The target was a UPF0058 family protein from Halomarina.

Target sequence: MRKRELVHVHALLARIRWYADDRGDLPADALDEYDALGVAPTAVYRSKQAHEEAVITLTESLASAVEDTEPTDERSPSHDDQAASAQGD

Starting nanobody, numbered sequentially along the chain: EVQLVESGGGVVQPGGSLRLSCVASRIISDLYYMAWYRQTPGNQRDWLATIRHNGAASYADSVKGRFTVSRDNAKNTVYLQMNSLRPEDTALYYCRDLDTDYWGQGTLVTVSS

Folding the sequences together gives this model.
């Protein structure tokens, strides 16, 4: 994988982390190992190897958090879009 | 254009306490993940603690129970309360926005025995 593509993958994983965190799926310590690397997704000047390590570490951290979390039951959000007369759509 | 400014460092005796502050000016992001690191001469920066925008925090084992990170989102400020300080805590302390490449200038903490 070229470095440019790897940096894009890193940025994508960082966004997935935000979504998982916002949903409450990440324990407070889930990202400790990733944070310790100190490689920001925007740090394009960091080496390819640094971004590879960050990508691997972040992927493993997110995967571990998902394994420890039971799948969330669906709320019925598709029926309550807006308004009580909600078109349900 | 982003500035993170650390303050509150100084000289303290072993067992003492200090509170560090990190003020973000000209915000470049949501400051969703803010962290503290420290560095001694000749070594890499060591991660100490992260705090999320909602106040959830995690700590490196070396500082658990002694350091507490907190934030005041209205002031764009993150704090590091350091208690029970030891000579090995002597370092230059940095704050960082984890999603960007911006660091503060650092604030020096010296714990002299």
């Amino acid at each position: 994988m070229r470095k440019r593509e790897l940096v894009h993958v890193h940025a994508l994983l960082a966004r997935i982390r935000w979504y998982a965190d916002d949903r409450g799926d990440l324990p407070a310590d889930a990202l400790d190992e990733y944070d310790a690397l100190g490689v920001a997704p925007t740090a394009v000047y960091r080496s390819k190897q640094a971004h590879e390590e960050a990508v691997i570490t972040l992927t493993e951290s997110l995967a571990s958090a998902v394994e420890d979390t039971e799948p969330t039951d669906e709320r019925s959000p598709s029926h309550d879009d807006q308004a009580a007369s909600a078109q349900g759509d | 254009e982003v500035q993170l400014v650390e303050s509150g460092g100084g000289v303290v005796q072993p067992g003492g306490s200090l509170r560090l502050s990190c003020v973000a000016s000209r915000i470049i992001s949501d400051l969703y993940y803010m962290a503290w690191y420290r560095q001694t001469p000749g070594n890499q920066r060591d991660w100490l603690a992260t705090i999320r925008h909602n106040g959830a925090a995690s700590y490196a084992d070396s500082v658990k129970g002694r350091f507490t990170v907190s934030r005041d989102n209205a002031k764009n400020t993150v704090y590091l309360q350091m208690n029970s300080l030891r000579p090995e805590d002597t370092a230059l302390y940095y704050c960082r926005d984890l999603d960007t490449d911006y660091w503060g200038q650092g604030t020096l903490v010296t714990v002299s025995s």

All structures and effects on binding described here were predicted by computation, and none was measured in a laboratory.

The first mutant combined Y33F in CDR1, S58A in CDR2 and D99N in CDR3, and predicted affinity fell sharply against the starting design, which remained the reference. Binder Y33 had packed against target R17, W18, D21 and L31 and hydrogen-bonded to D21. Binder S58 had hydrogen-bonded to target D32, and binder D99 had formed a salt bridge with target R17. The edits removed two hydroxyls and a charge suited to these partners, but the mutant could not be placed reliably, and no single loss could be blamed.

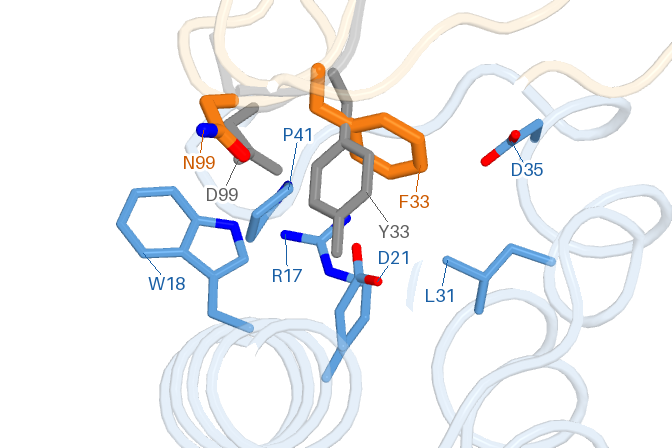
Y33F and D99N overlaid on the earlier pose near target R17, W18, D21, L31, D35 and P41, with old side chains gray, new ones orange and target residues blue. The close-ups each come from a single predicted structure, whose polar contacts are dashed; the discussion ignores those that don't recur across predictions.

L31I in CDR1 was computed to be favorable and entered the reference. Neither side chain made steady contact with the target. Elsewhere, binder Y32 gained packing against target D22, binder H53 hydrogen-bonded to the same aspartate, and binder R52 packed against target L26. The β-branched isoleucine may have acted indirectly by adjusting the loop's shape.

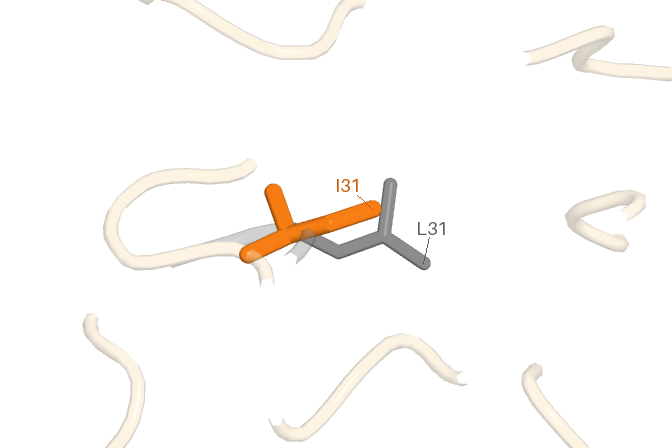
L31I, with no target residue near enough to be drawn.

With T50S in CDR2, predicted affinity fell, and threonine was retained. Both residues hydrogen-bonded to target D35, but in the mutant binder Y33 also engaged D35 and lost its packing on target W18 and its hydrogen bond to D21. The threonine methyl group may have helped to orient this tyrosine.

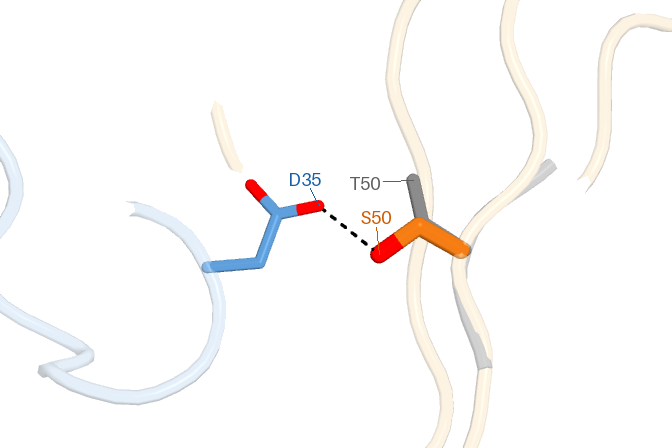
T50S beside target D35.

The CDR2 pair A56K and S58G was disfavored by the calculation and set aside. Unlike alanine, the lysine reached the target, hydrogen-bonding to the backbone of loop residues G24 and L26 and packing against A28. Glycine gave up the serine's hydrogen bond to target D32, and binder Y33 again traded its W18 packing and D21 hydrogen bond for contacts with target D35. These losses may have outweighed the new loop contacts.

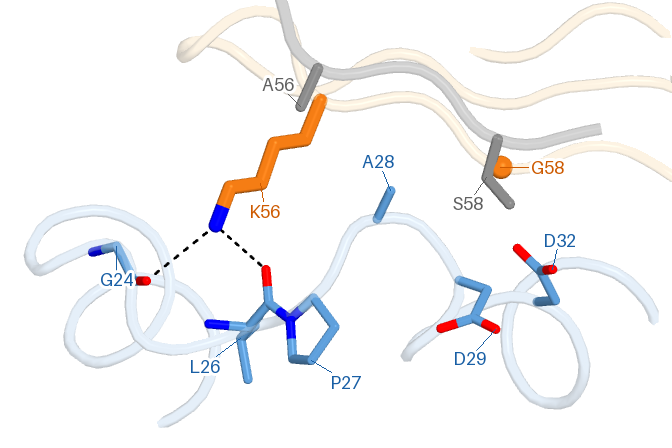
A56K and S58G with target G24, L26, P27, A28, D29 and D32.

Combining Y33T with the CDR3 edits T100S and D101S lowered predicted affinity greatly, leaving the reference unchanged. Threonine kept a hydrogen bond to target D21 but lacked the ring's broad packing, a plausible source of the loss. Binder position 100 stayed marginal, while S101 contacted target T42 and A43 without the aspartate's hydrogen bond to target Y45.

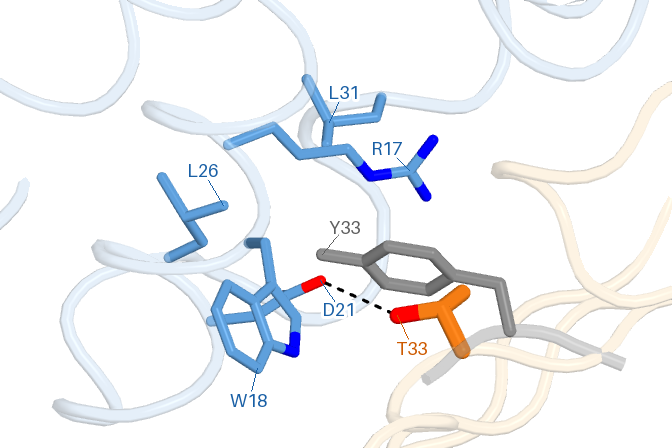
Y33T among target R17, W18, D21, L26 and L31.

A mutant carrying S58G, D99L and T100N was computed to be strongly unfavorable and was dropped. Binder D99 had paired with target R17 and hydrogen-bonded to W18, whereas the nonpolar leucine only grazed target W18 and T42. Binder G58 lost the hydrogen bond to target D32, and N100 made no lasting contact. Removing the charged partner of R17 probably contributed, although that edit was not isolated.

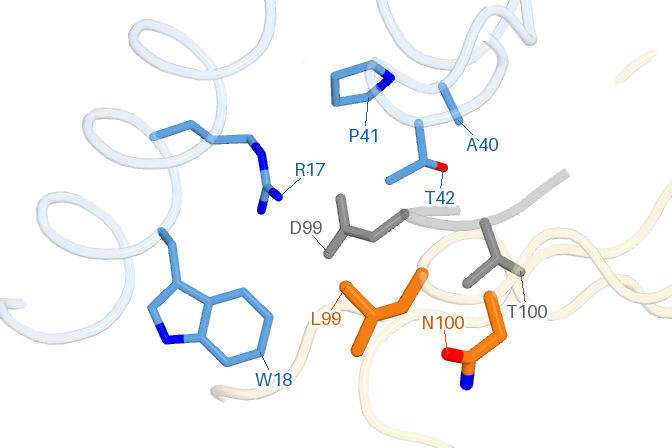
D99L and T100N with target R17, W18, A40, P41 and T42.

Predicted affinity fell with R52V in CDR2, so arginine stayed. It had formed a salt bridge with target D21 and hydrogen bonds to the backbone of target L26, P27 and A28. Valine could supply neither, and the nanobody adopted a different pose, with V52 against target V44. This suggested that the long, cationic side chain helped to fix the binding position.

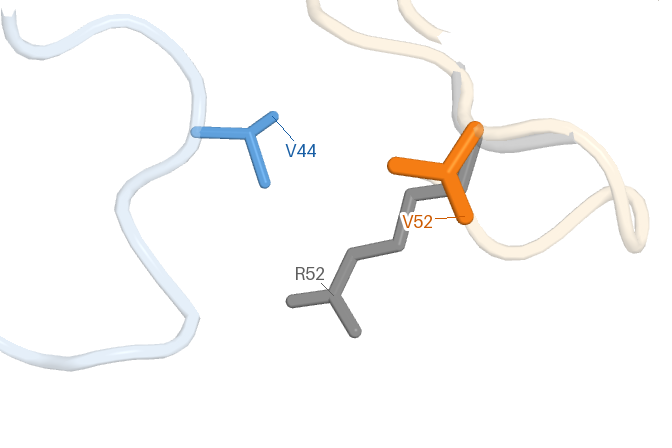
R52V near target V44, with the old binder overlaid on the new pose.

A56K, A57S and T100D together raised predicted affinity greatly, and all three joined L31I in the reference. Binder K56 hydrogen-bonded to the backbone of target L26 and packed against A28, while binder S57 and D100 only brushed the target, like their predecessors. New hydrogen bonds also linked binder N54 to target D21 and the binder D101 backbone to target T42. The lysine made the clearest direct gain, but it had also appeared in a disfavored mutant, so the benefit could be assigned only to the combination.

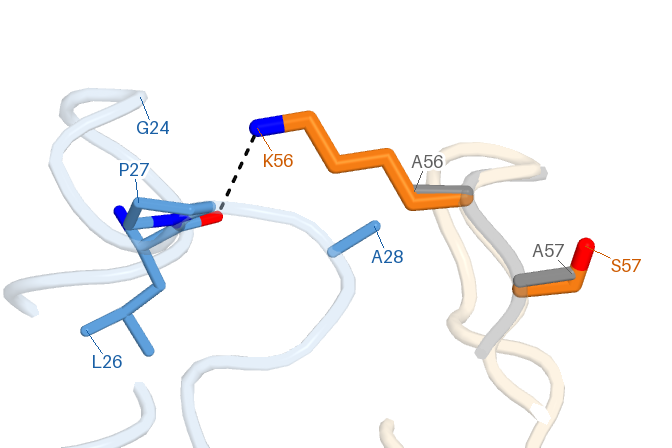
A56K and A57S beside target G24, L26, P27 and A28.

The calculation strongly disfavored Y33N with S58Y, and neither was kept. Asparagine removed the ring that had lain against target R17, W18, D21 and L31, while a bulky tyrosine replaced the serine bonded to target D32. Lost packing or crowding could have been responsible, but no dependable pose emerged to distinguish them.

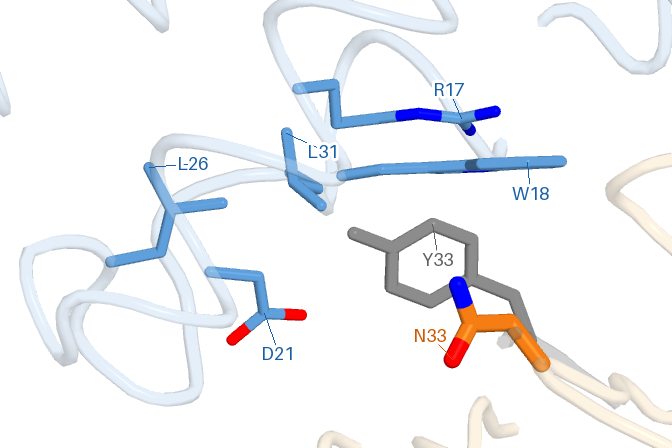
Y33N overlaid on the earlier pose, with target R17, W18, D21, L26 and L31.

For S57R, D99Y and D101G, predicted affinity dropped steeply, and the reference stood. Binder Y99 contacted target R15 in place of the aspartate's partners, R17 and W18. Binder G101 lost the backbone hydrogen bond to target T42 and the packing on A43, and binder R57 remained peripheral. Binder Y32 also lost its hold on target D22, suggesting a disturbance that spread beyond the edited loops.

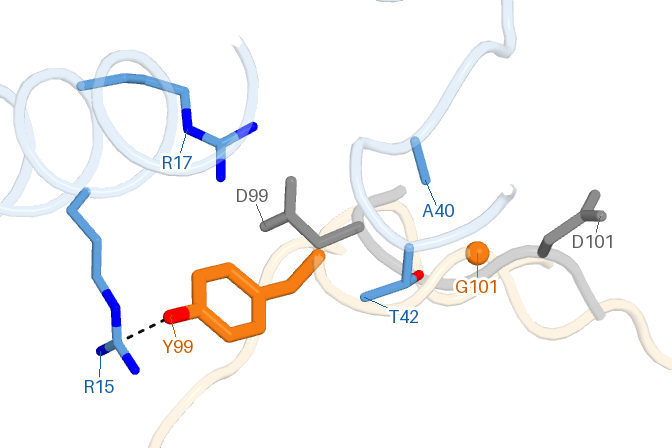
D99Y and D101G with target R15, R17, A40 and T42, the old binder overlaid on the new pose.

The combination of Y32D, D99S and D101L was computed to be highly unfavorable and was discarded. In the reference, binder Y32 had contacted target W18 and D22, binder D99 had engaged target R17 and W18, and binder D101 had met target T42 and A43. The mutant's placement was too uncertain to assign new contacts. An aspartate near target D22 might have been repelled, and serine could not replace the salt bridge.

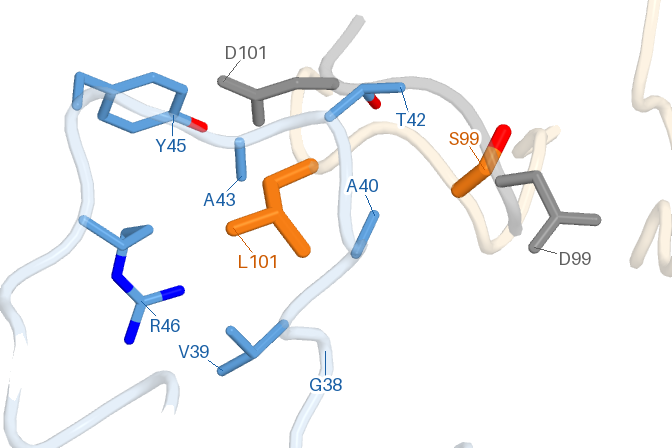
D99S and D101L with target G38, V39, A40, T42, A43, Y45 and R46.

Y33R with D101R brought a large fall in predicted affinity and was not carried forward. Binder R33 formed salt bridges with target D21 and D35, but lay close to the like charge of target R17 and no longer packed on W18. Binder R101 preserved the contacts with target T42 and A43, while binder R52 lost its hydrogen bonds to the target P27 and A28 backbone. The added salt bridges apparently could not compensate at a site bearing both charges.

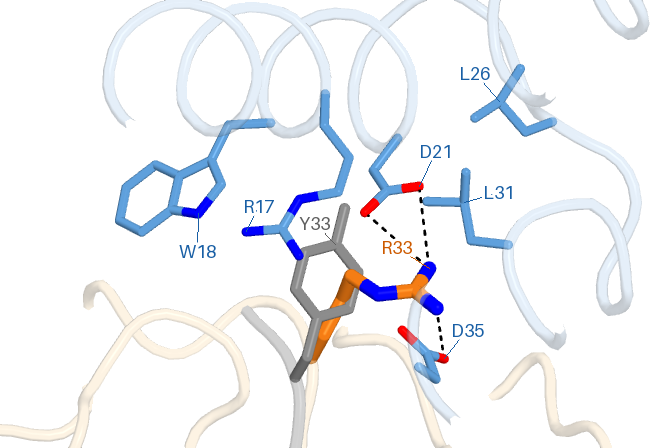
Y33R among target R17, W18, D21, L26, L31 and D35.

The single CDR1 edit Y32F was strongly disfavored by the calculation, and tyrosine was retained. Phenylalanine still packed against target W18 and D22 but could not hydrogen-bond to D22. Because only the hydroxyl had been removed, the result pointed to that bond as an important part of the modelled interface.

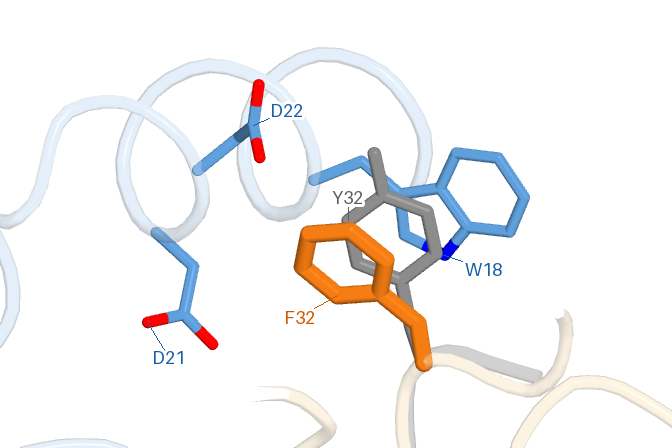
Y32F beside target W18, D21 and D22.

When S58G was paired with L98Q in CDR3, predicted affinity rose, and both edits entered the reference. Leucine had merely packed against target D35, whereas glutamine hydrogen-bonded to it, plausibly a better match for a carboxylate. Glycine lost the serine's bond to target D32, but the backbone of binder Y59 gained one to that residue. Binder Y37 lost its contacts with target D35 and G38. The presence of S58G in earlier disfavored mutants made glutamine the likelier contributor, though neither edit was tested alone.

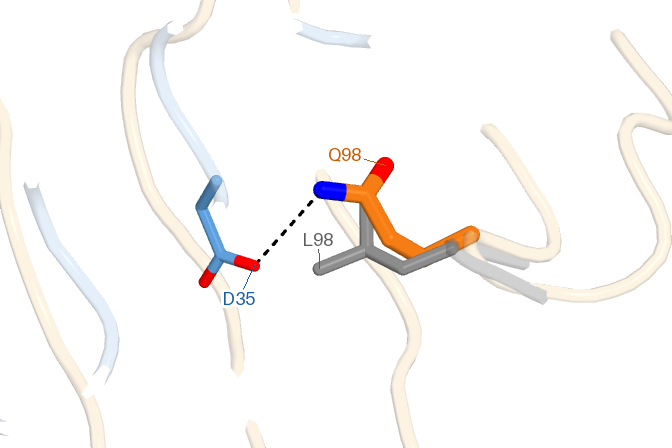
L98Q beside target D35.

D30N and the reversion I31L, both in CDR1, were computed to be unfavorable and were not adopted. Neither position touched the target steadily before or after. Nevertheless, binder Y32 lost its contacts with target D22, and binder Y33 hydrogen-bonded to target D35 instead of D21. This fitted an indirect role for isoleucine in positioning the tyrosines, although D30N may also have mattered.

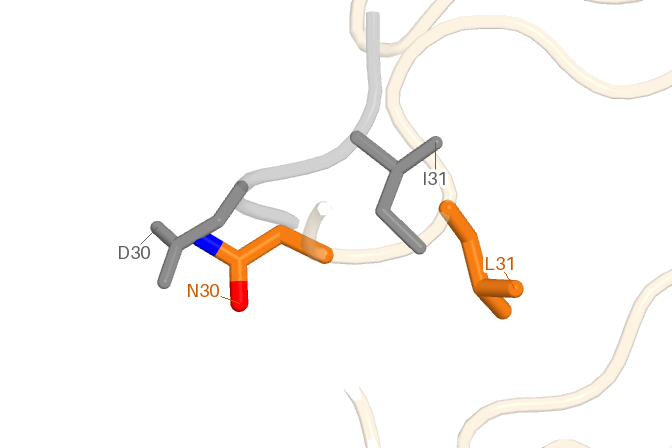
D30N and I31L, with no target residue near enough to be drawn.

With K56L, S57A and Q98L, predicted affinity fell far below that of the reference, which was kept. The edits removed the lysine that had bonded to the target L26 backbone and the glutamine that had bonded to target D35, along with a serine that scarcely met target A28. The loss of these hydrogen-bond donors was a reasonable explanation, but the mutant gave no reliable pose to confirm it.

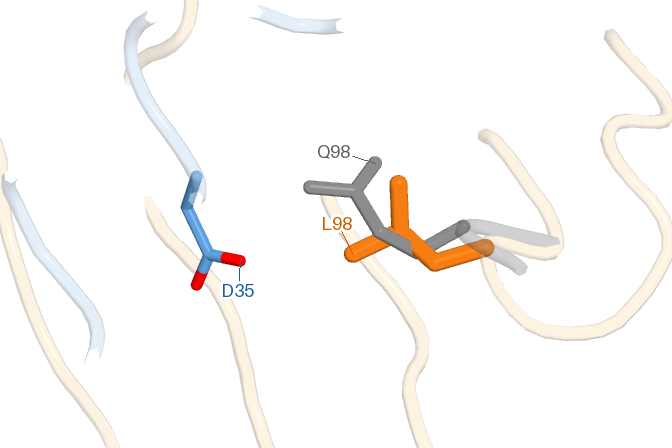
Q98L overlaid on the earlier pose, beside target D35.

The best design overall carried L31I, A56K, A57S, S58G, L98Q and T100D. Its predicted affinity was far above that of the starting nanobody, and its interface was modelled with confidence.

Final sequence: EVQLVESGGGVVQPGGSLRLSCVASRIISDIYYMAWYRQTPGNQRDWLATIRHNGKSGYADSVKGRFTVSRDNAKNTVYLQMNSLRPEDTALYYCRDQDDDYWGQGTLVTVSS

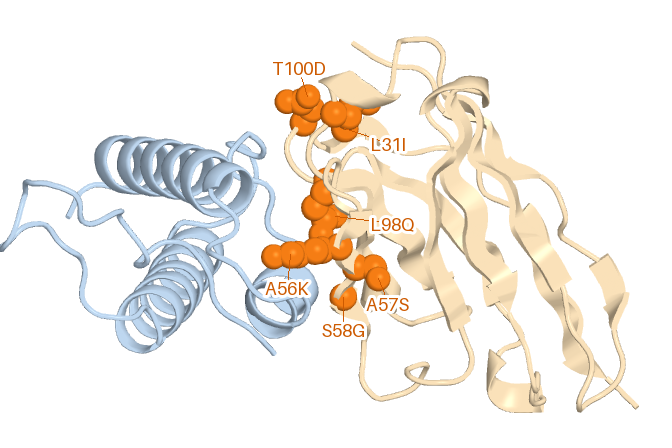
The whole final complex, with the target pale blue, the binder pale orange and side chains that differ from the start as orange spheres.

Taken together, the predictions favored a binder that offered hydrogen-bond donors to the target's acidic helical residues and aromatic packing around target W18. In CDR1, this meant tyrosine at position 32, with its hydroxyl on target D22, and tyrosine at 33, spanning target R17, W18, D21 and L31. Isoleucine at binder position 31 and threonine at 50 appeared to support that arrangement. In CDR2, the calculation preferred arginine at 52 to link target D21 with the L26 to A28 backbone, and the best combination added lysine at 56 against the same loop. In CDR3, it favored designs with glutamine at 98 for target D35 and aspartate at 99 for target R17 and W18, while aspartates at 100 and 101 met the target loop around T42 and Y45. Framework W47, which packed against target D32, D35 and A36, was never varied.

The predictions argued against removing the binder's Y32 hydroxyl, shortening T50 to serine or replacing R52 with a small hydrophobic residue. Every mutant that altered binder Y33, D99 or D101 was also strongly disfavored, although those edits always came with others and their separate costs remained unresolved.